Researcher: The target is an FCD domain-containing protein from Stappiaceae: MAGHVLAGLSDEERHALYLRLIQRLLPGLHGELEHRPLNGELLIRHQVLLQRAHDAERRRGIAGHWTFDANRLIGLAQAVEIAGKLASRL

The starting nanobody, numbered sequentially, is: QVQLQESGGGLVQAGGSLRLSCAASGRTFIITVTAWFRQTPGKEREFVAAISRSEDLILYADSVKGRLTISRGNAKNTVSLQMNVLKPDDTAVYYCAAGPNEYGNGYDYWGQGTQVTVSS

Folding the sequences together gives this model.
Amino acid sequence: MAGHVLAGLSDEERHALYLRLIQRLLPGLHGELEHRPLNGELLIRHQVLLQRAHDAERRRGIAGHWTFDANRLIGLAQAVEIAGKLASRL
Amino acid sequence: QVQLQESGGGLVQAGGSLRLSCAASGRTFIITVTAWFRQTPGKEREFVAAISRSEDLILYADSVKGRLTISRGNAKNTVSLQMNVLKPDDTAVYYCAAGPNEYGNGYDYWGQGTQVTVSS
């Protein structure tokens, strides 16, 4: 539960944030949503891919890699959480 | 615009301690994450530690875990790196970097760096 990260956001605000996050983090996922409605199956798929990207970025940080982007790691974690919350509502 | 200024570097004997500070000024409300990197001549820079504004993310590279602590400083808009049990391998220029916003993109702002030298 990362309530303070998402505290105060309405469902509409969460949806809009999700779209902005995936546009920058995994643009292919964002492109899918421009042409089809967001549904539970798609959100589960998104969550898997976002979690995979998150874990890879975290590993880069632990290794001290110069390309590690903590801002990207935060965004990926937020996107995973929002995808889960949106999927639970569908 | 955000400006970052590091301070607290210097010369210290192995086993000693230093506390680095990163002071942010300007449009600081846009900062989501602050990180420390370090670099020795001829090598790629290395990630050291990061902290988010909410402190939900605090992450260390394995090479420094347990010896270095990143935290928010007492002064507003500061981030500190407490460095304990310093080793000669910790000798480097330490850079503060900050990422701007909620959308997960990079570090737009960097300080000029502060030298840390650990003598054996």

Modeller: All structures and outcomes here are computational predictions, untested by experiment.

Researcher: The first step is P100V+N105G in the binder's CDR3. P100 grazes target N71, and N105 grazes target R24 and D69. What happens?

Modeller: The pair ranks better and becomes the working design. V100 still only brushes N71, while G105 makes a backbone hydrogen bond to target D69. Glycine's flexibility may let the loop approach more closely, though either substitution could be responsible.

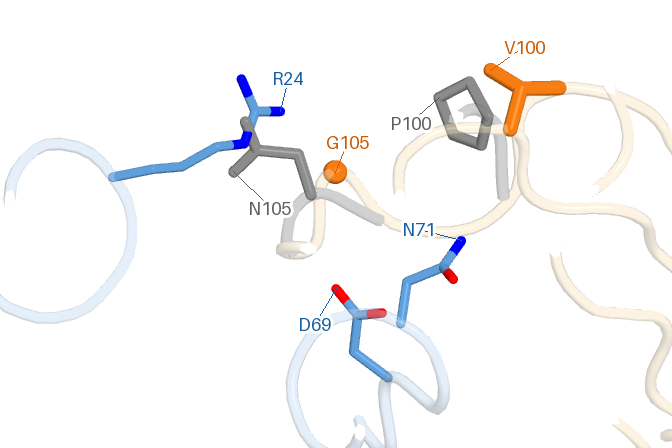
P100V+N105G near target R24, D69 and N71, with old side chains gray, new ones orange and target residues blue. These views use one predicted model apiece and draw its polar contacts as dashes; a bond that most other predictions lack is treated as absent in the text.

Researcher: What about D56M+G99K+V100H? D56 in CDR2 rests against target M1, while G99 and V100 in CDR3 skim target N71.

Modeller: The predicted effect is strongly negative. No reliable pose emerges, so I can only suggest that lysine and histidine crowd the loop near N71.

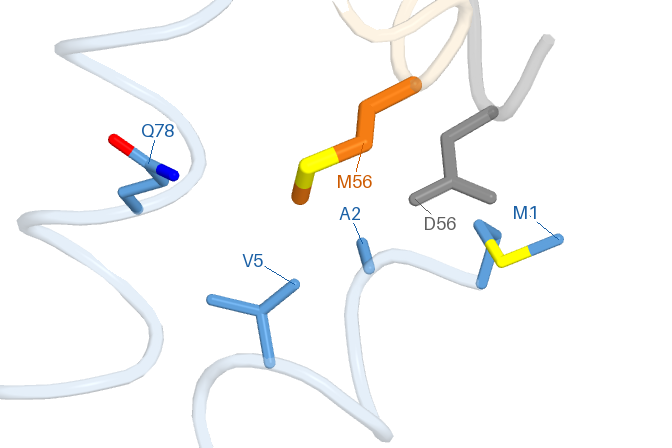
D56M with target M1, A2, V5 and Q78.

Researcher: And E55D+Y103G? E55 in CDR2 has no consistent partner, and Y103 in CDR3 lies against target L21 and R24.

Modeller: This ranks far lower, and the model cannot place the binder with confidence. Losing the ring's packing might matter, but so might shortening the CDR2 side chain.

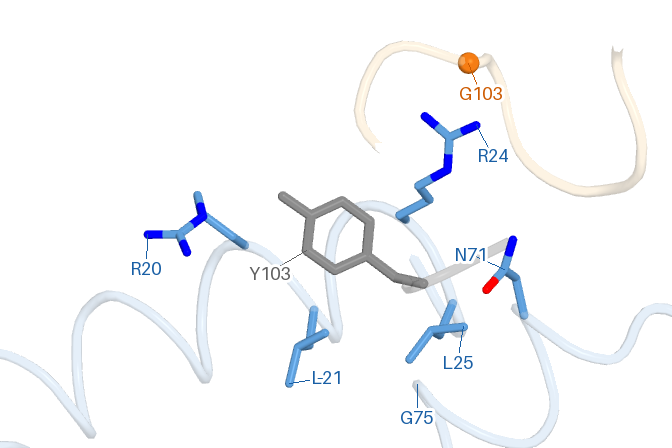
Y103G overlaid on the earlier pose, near target L21, R24 and N71.

Researcher: Y103G also appears in V33A+L57M+Y103G. V33 in CDR1 contacts target A70 and N71, and L57 in CDR2 contacts target A70, L73 and I74.

Modeller: The calculation favors this, and all three carry forward. M57 keeps the same hydrophobic partners, A33 makes only light contact, and G103 skims the target helices around R24 and N71. Binder S52 now meets target I74, although binder N101 loses its backbone hydrogen bond to N71. Smaller side chains may let the loops settle differently. The tyrosine is evidently dispensable in this company, so its removal alone may not explain the previous result.

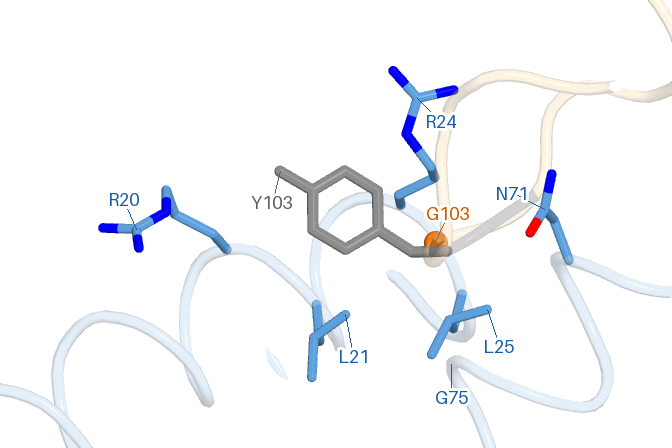
Y103G near target L21, R24, L25 and N71.

Researcher: Next is N101R+E102I in CDR3. N101 leans on target R24. E102 touches target I74 and hydrogen-bonds to Q78 and, backbone to backbone, G75.

Modeller: It ranks higher and becomes the working design. I102 keeps the I74 contact, trading those hydrogen bonds for a backbone one to R24, and binder D56 contacts target M1. Isoleucine plausibly suits the greasy I74 better than glutamate does. R101 lies against R24 despite their shared positive charge, so the gain may come in spite of that pairing.

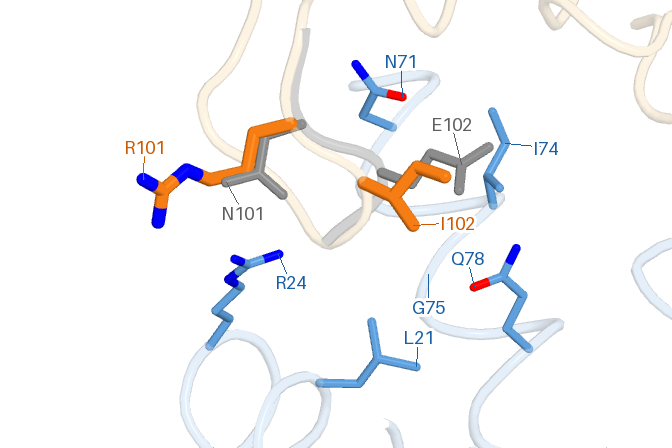
N101R+E102I among target L21, R24, I74, G75 and Q78.

Researcher: How does S52L+I102V fare? Both binder residues currently touch target I74, and I102 has its backbone bond to R24.

Modeller: Far worse in the ranking, with no dependable pose. Leucine may be too bulky at 52, or valine may fill the space beside I74 less well.

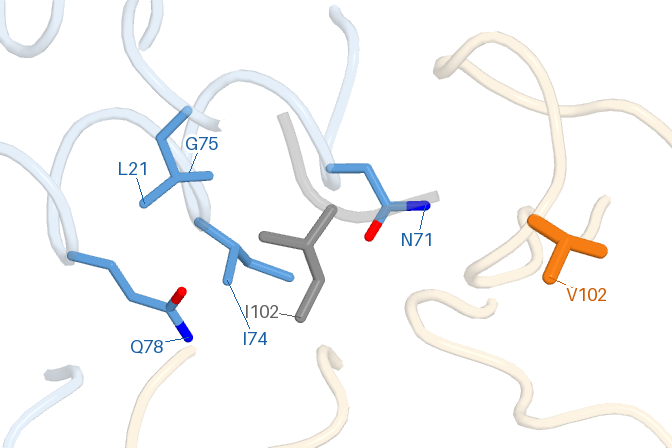
I102V overlaid on the earlier pose, near target L21, I74 and Q78.

Researcher: Consider S52T+G103K+G106D. S52 sits against target I74. In CDR3, G103 hydrogen-bonds backbone to backbone with target N71, and G106's backbone bonds to target D69.

Modeller: The calculation strongly disfavors it and finds no convincing arrangement. Side chains replacing the glycines could obstruct those close backbone approaches, and aspartate at 106 could repel D69.

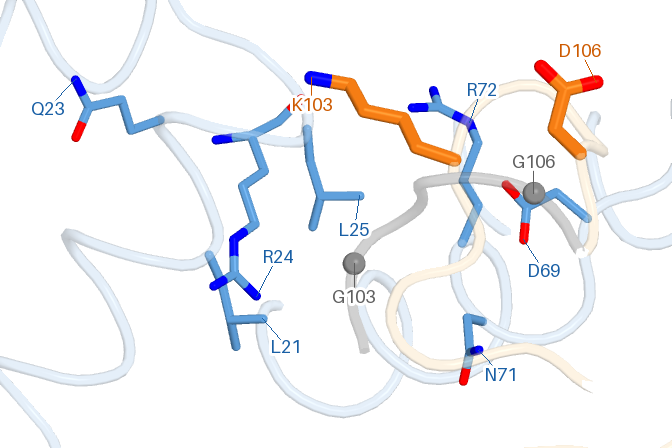
G103K+G106D overlaid on the earlier pose, near target R24, D69 and N71.

Researcher: What of A50G+I102M+G106A? A50 in CDR2 brushes target F68 and A70, I102 engages target R24 and I74, and G106 bonds to target D69.

Modeller: This ranks much lower. None of the three new residues holds a consistent target contact. That suggests a shifted binder, without showing which substitution moves it.

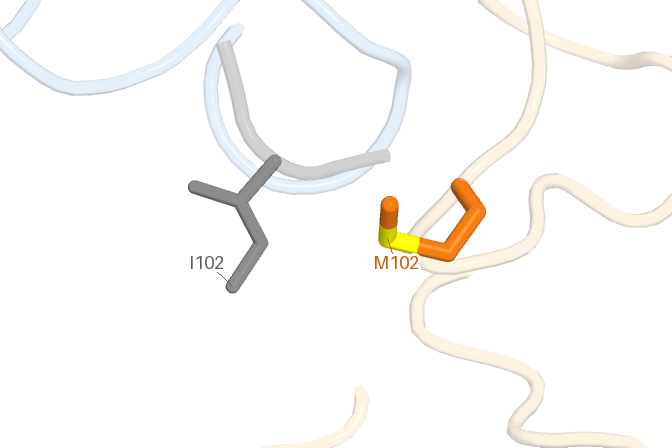
I102M with the old binder overlaid on the new pose, and no target residue near enough to draw.

Researcher: And I102M+G103S, changing the residue against target I74 and R24 along with the glycine bonded to target N71?

Modeller: The predicted effect is large and negative. M102 finds no stable partner, and S103 only grazes R24 and N71, without the backbone bond. Binder framework residue E44 gains a hydrogen bond to target W66, but binder D56 and R101 lose their packing on M1 and R24. The tip of CDR3 appears to have come loose.

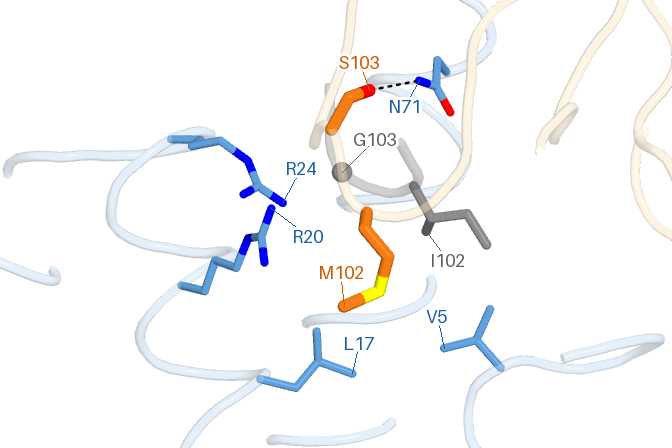
I102M+G103S with the old binder overlaid on the new pose, near target R20, R24 and N71.

Researcher: Take S52T+G103R, at the serine touching target I74 and that same glycine beside target N71.

Modeller: It ranks far worse, and the binder's placement is uncertain. Arginine might disturb the backbone bond or repel target R24 and R72. However, S52T also accompanies G103K, so threonine could explain both results.

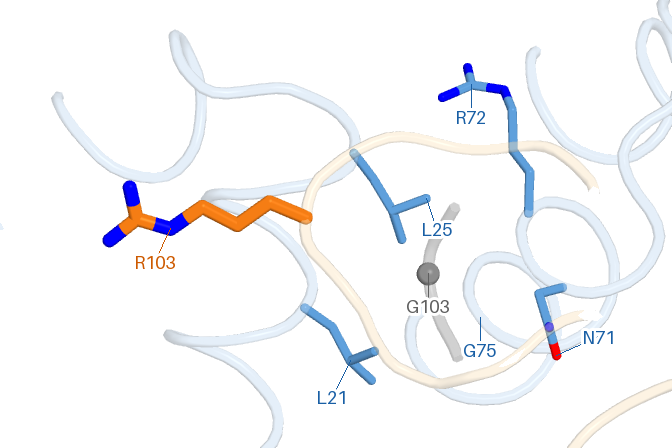
G103R overlaid on the earlier pose, near target L21, N71 and R72.

Researcher: What happens with S52H+I102F+Y107M? S52 and I102 share target I74. Y107 in CDR3 covers target D69 and A70 and hydrogen-bonds to the backbone of F68 and A70.

Modeller: The combination is heavily disfavored by the calculation. H52 retains I74, while F102 keeps the R24 bond but packs against target L21 and Q78 instead. M107 has no lasting contact, and the backbone bond to N71 passes from binder G103 to R101. Methionine cannot supply tyrosine's ring or hydroxyl, a likely cost, though it is not isolated here.

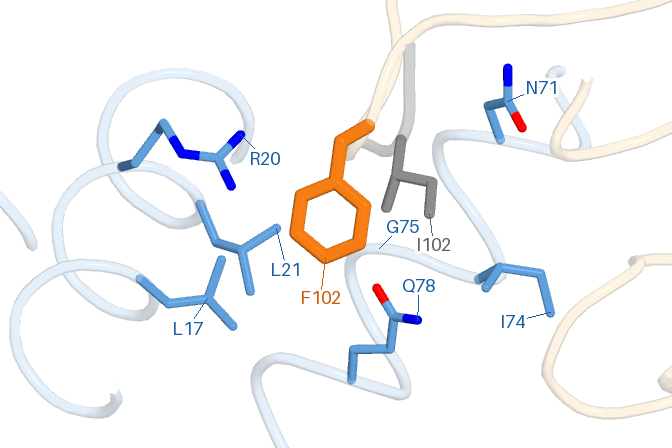
I102F among target L21, I74 and Q78.

Researcher: Then A50V+S52F+G106N? A50 lightly touches target F68 and A70, S52 meets target I74, and G106 bonds to target D69.

Modeller: It falls far lower in the ranking and yields no trustworthy pose. Every substitution adds bulk, and there may be too little room against this part of the target.

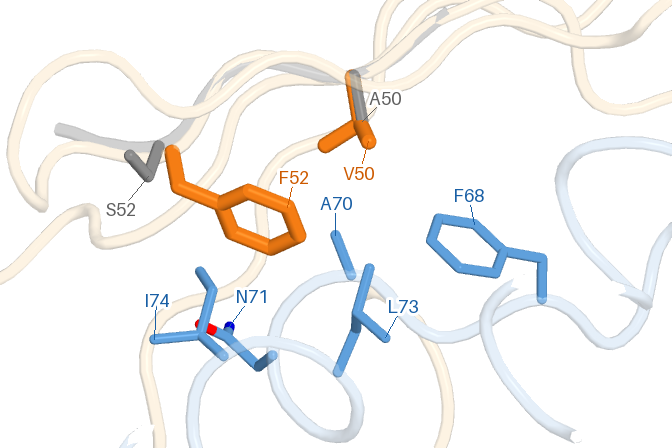
A50V+S52F overlaid on the earlier pose, near target F68, A70 and I74.

Researcher: How about R101W+G103S+G106I? R101 sits beside the like-charged target R24, and the glycines make backbone bonds to target N71 and D69.

Modeller: The predicted effect is sharply negative, with no well-defined complex. Any relief from removing the positive charge may be outweighed by a bulkier, less flexible loop.

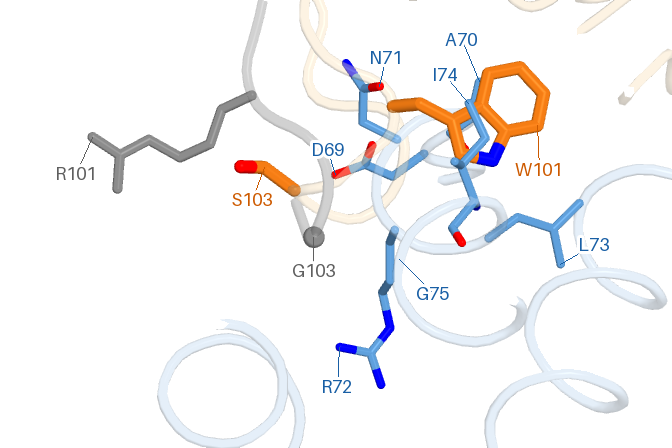
R101W+G103S overlaid on the earlier pose, near target D69, N71 and I74.

Researcher: L59E+R101G also replaces the arginine beside target R24. L59 in CDR2 nestles against target R58, G61 and F68. What is the result?

Modeller: It ranks much worse, again without a reliable pose. Glutamate could in principle pair with R58, but burying a charge against F68 is probably costly. Glycine at 101 also gives up side-chain packing.

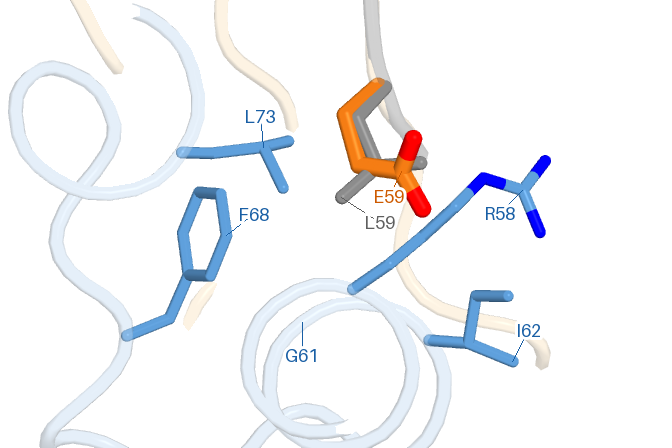
L59E overlaid on the earlier pose, near target R58, G61 and F68.

Researcher: What about S52I+I102L, at the two binder positions touching target I74?

Modeller: The calculation disfavors it by a wide margin. Both leave I74: I52 contacts target A70, and L102 contacts target L21 and Q78, losing the R24 bond. Binder M57 and Y107 lose their packing on A70, and D56 leaves M1. Since both new residues are hydrophobic, shape seems to matter beyond greasiness.

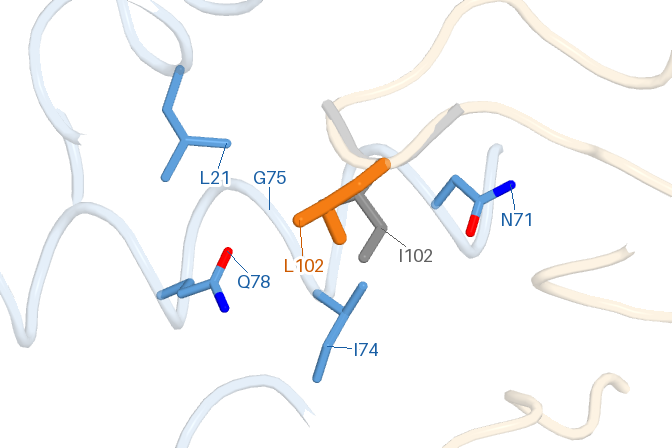
I102L among target L21, I74 and Q78.

Researcher: And G99H+I102M? G99 skims target N71, while I102 holds target I74 and R24.

Modeller: This ranks far lower, with no settled placement. Every variant carrying M102 has fared badly, hinting that isoleucine's branched shape fits better, but histidine could also crowd position 99.

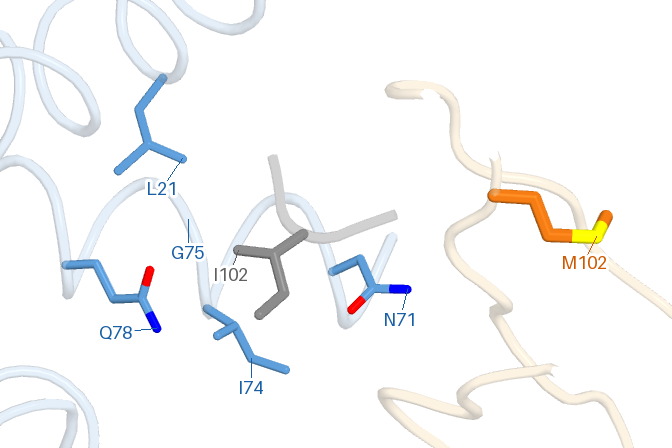
I102M overlaid on the earlier pose, near target L21, I74 and Q78.

Researcher: Consider T32I+V100T+G106A. T32 in CDR1 hydrogen-bonds to target N71, V100 brushes it, and G106 bonds to target D69.

Modeller: It ranks worse. I32 touches N71 without the hydrogen bond, and T100 still only grazes it. A106 makes backbone bonds to both D69 and N71, and binder I102 gains contact with target Q78. Alanine can therefore preserve the D69 bond, and losing threonine's hydroxyl at 32 is a plausible cost.

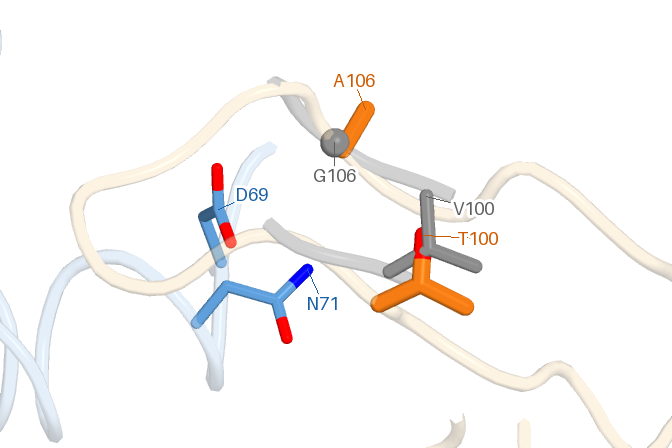
V100T+G106A near target D69 and N71.

Researcher: What does I102E+G106D do, at the residue engaging target I74 and R24 and the glycine bonded to target D69?

Modeller: The predicted effect is strongly negative, and no credible pose appears. Earlier working designs accommodate E102, so I suspect aspartate beside D69 more, although reverting 102 may contribute.

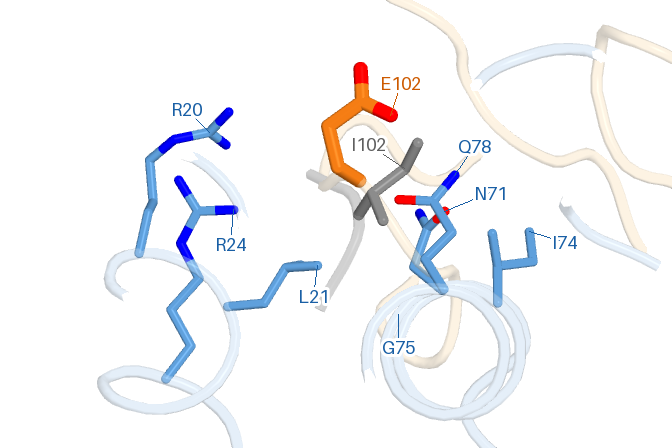
I102E overlaid on the earlier pose, near target L21, R24, I74 and Q78.

Researcher: Which design comes out on top?

Modeller: The one carrying V33A+L57M+P100V+N101R+E102I+Y103G+N105G. It ranks far better than the start, with a confidently predicted interface: QVQLQESGGGLVQAGGSLRLSCAASGRTFIITATAWFRQTPGKEREFVAAISRSEDMILYADSVKGRLTISRGNAKNTVSLQMNVLKPDDTAVYYCAAGVRIGGGGYDYWGQGTQVTVSS

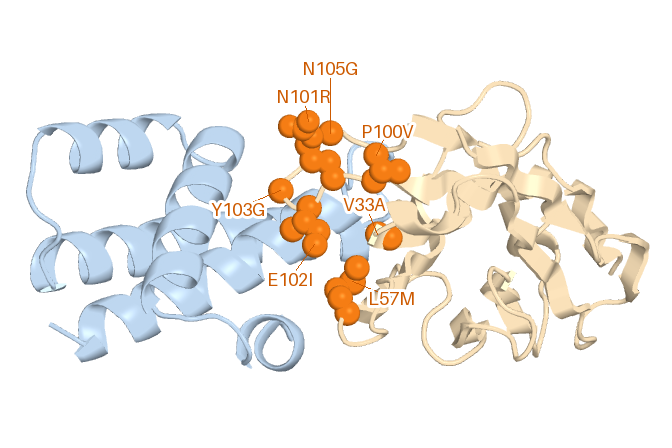
The final complex, with the target pale blue, the binder pale orange and side chains differing from the start as orange spheres.

Researcher: What does this target want from a binder?

Modeller: The predictions favor a CDR3 whose backbone lies close to the target, with glycines at 103, 105 and 106 bonding to N71 and D69. Binder Y107 supplies a ring and hydrogen bonding at target F68 to A70, and T32 offers a polar partner for N71.

Around target I74, they favor a small serine at 52, methionine at 57 and isoleucine at 102. Hydrophobic binder L59 and framework F47 cover target G61 and F68. Framework F37 meets target W66, and the backbones of F47 and D62 bond to target G64 and I62.

They lean against bulk at 52 and 99, replacing I102 or Y107, adding a side chain back at 103, and acidic residues at 59 or 106. Because substitutions always come in groups, each of these positional preferences remains an inference.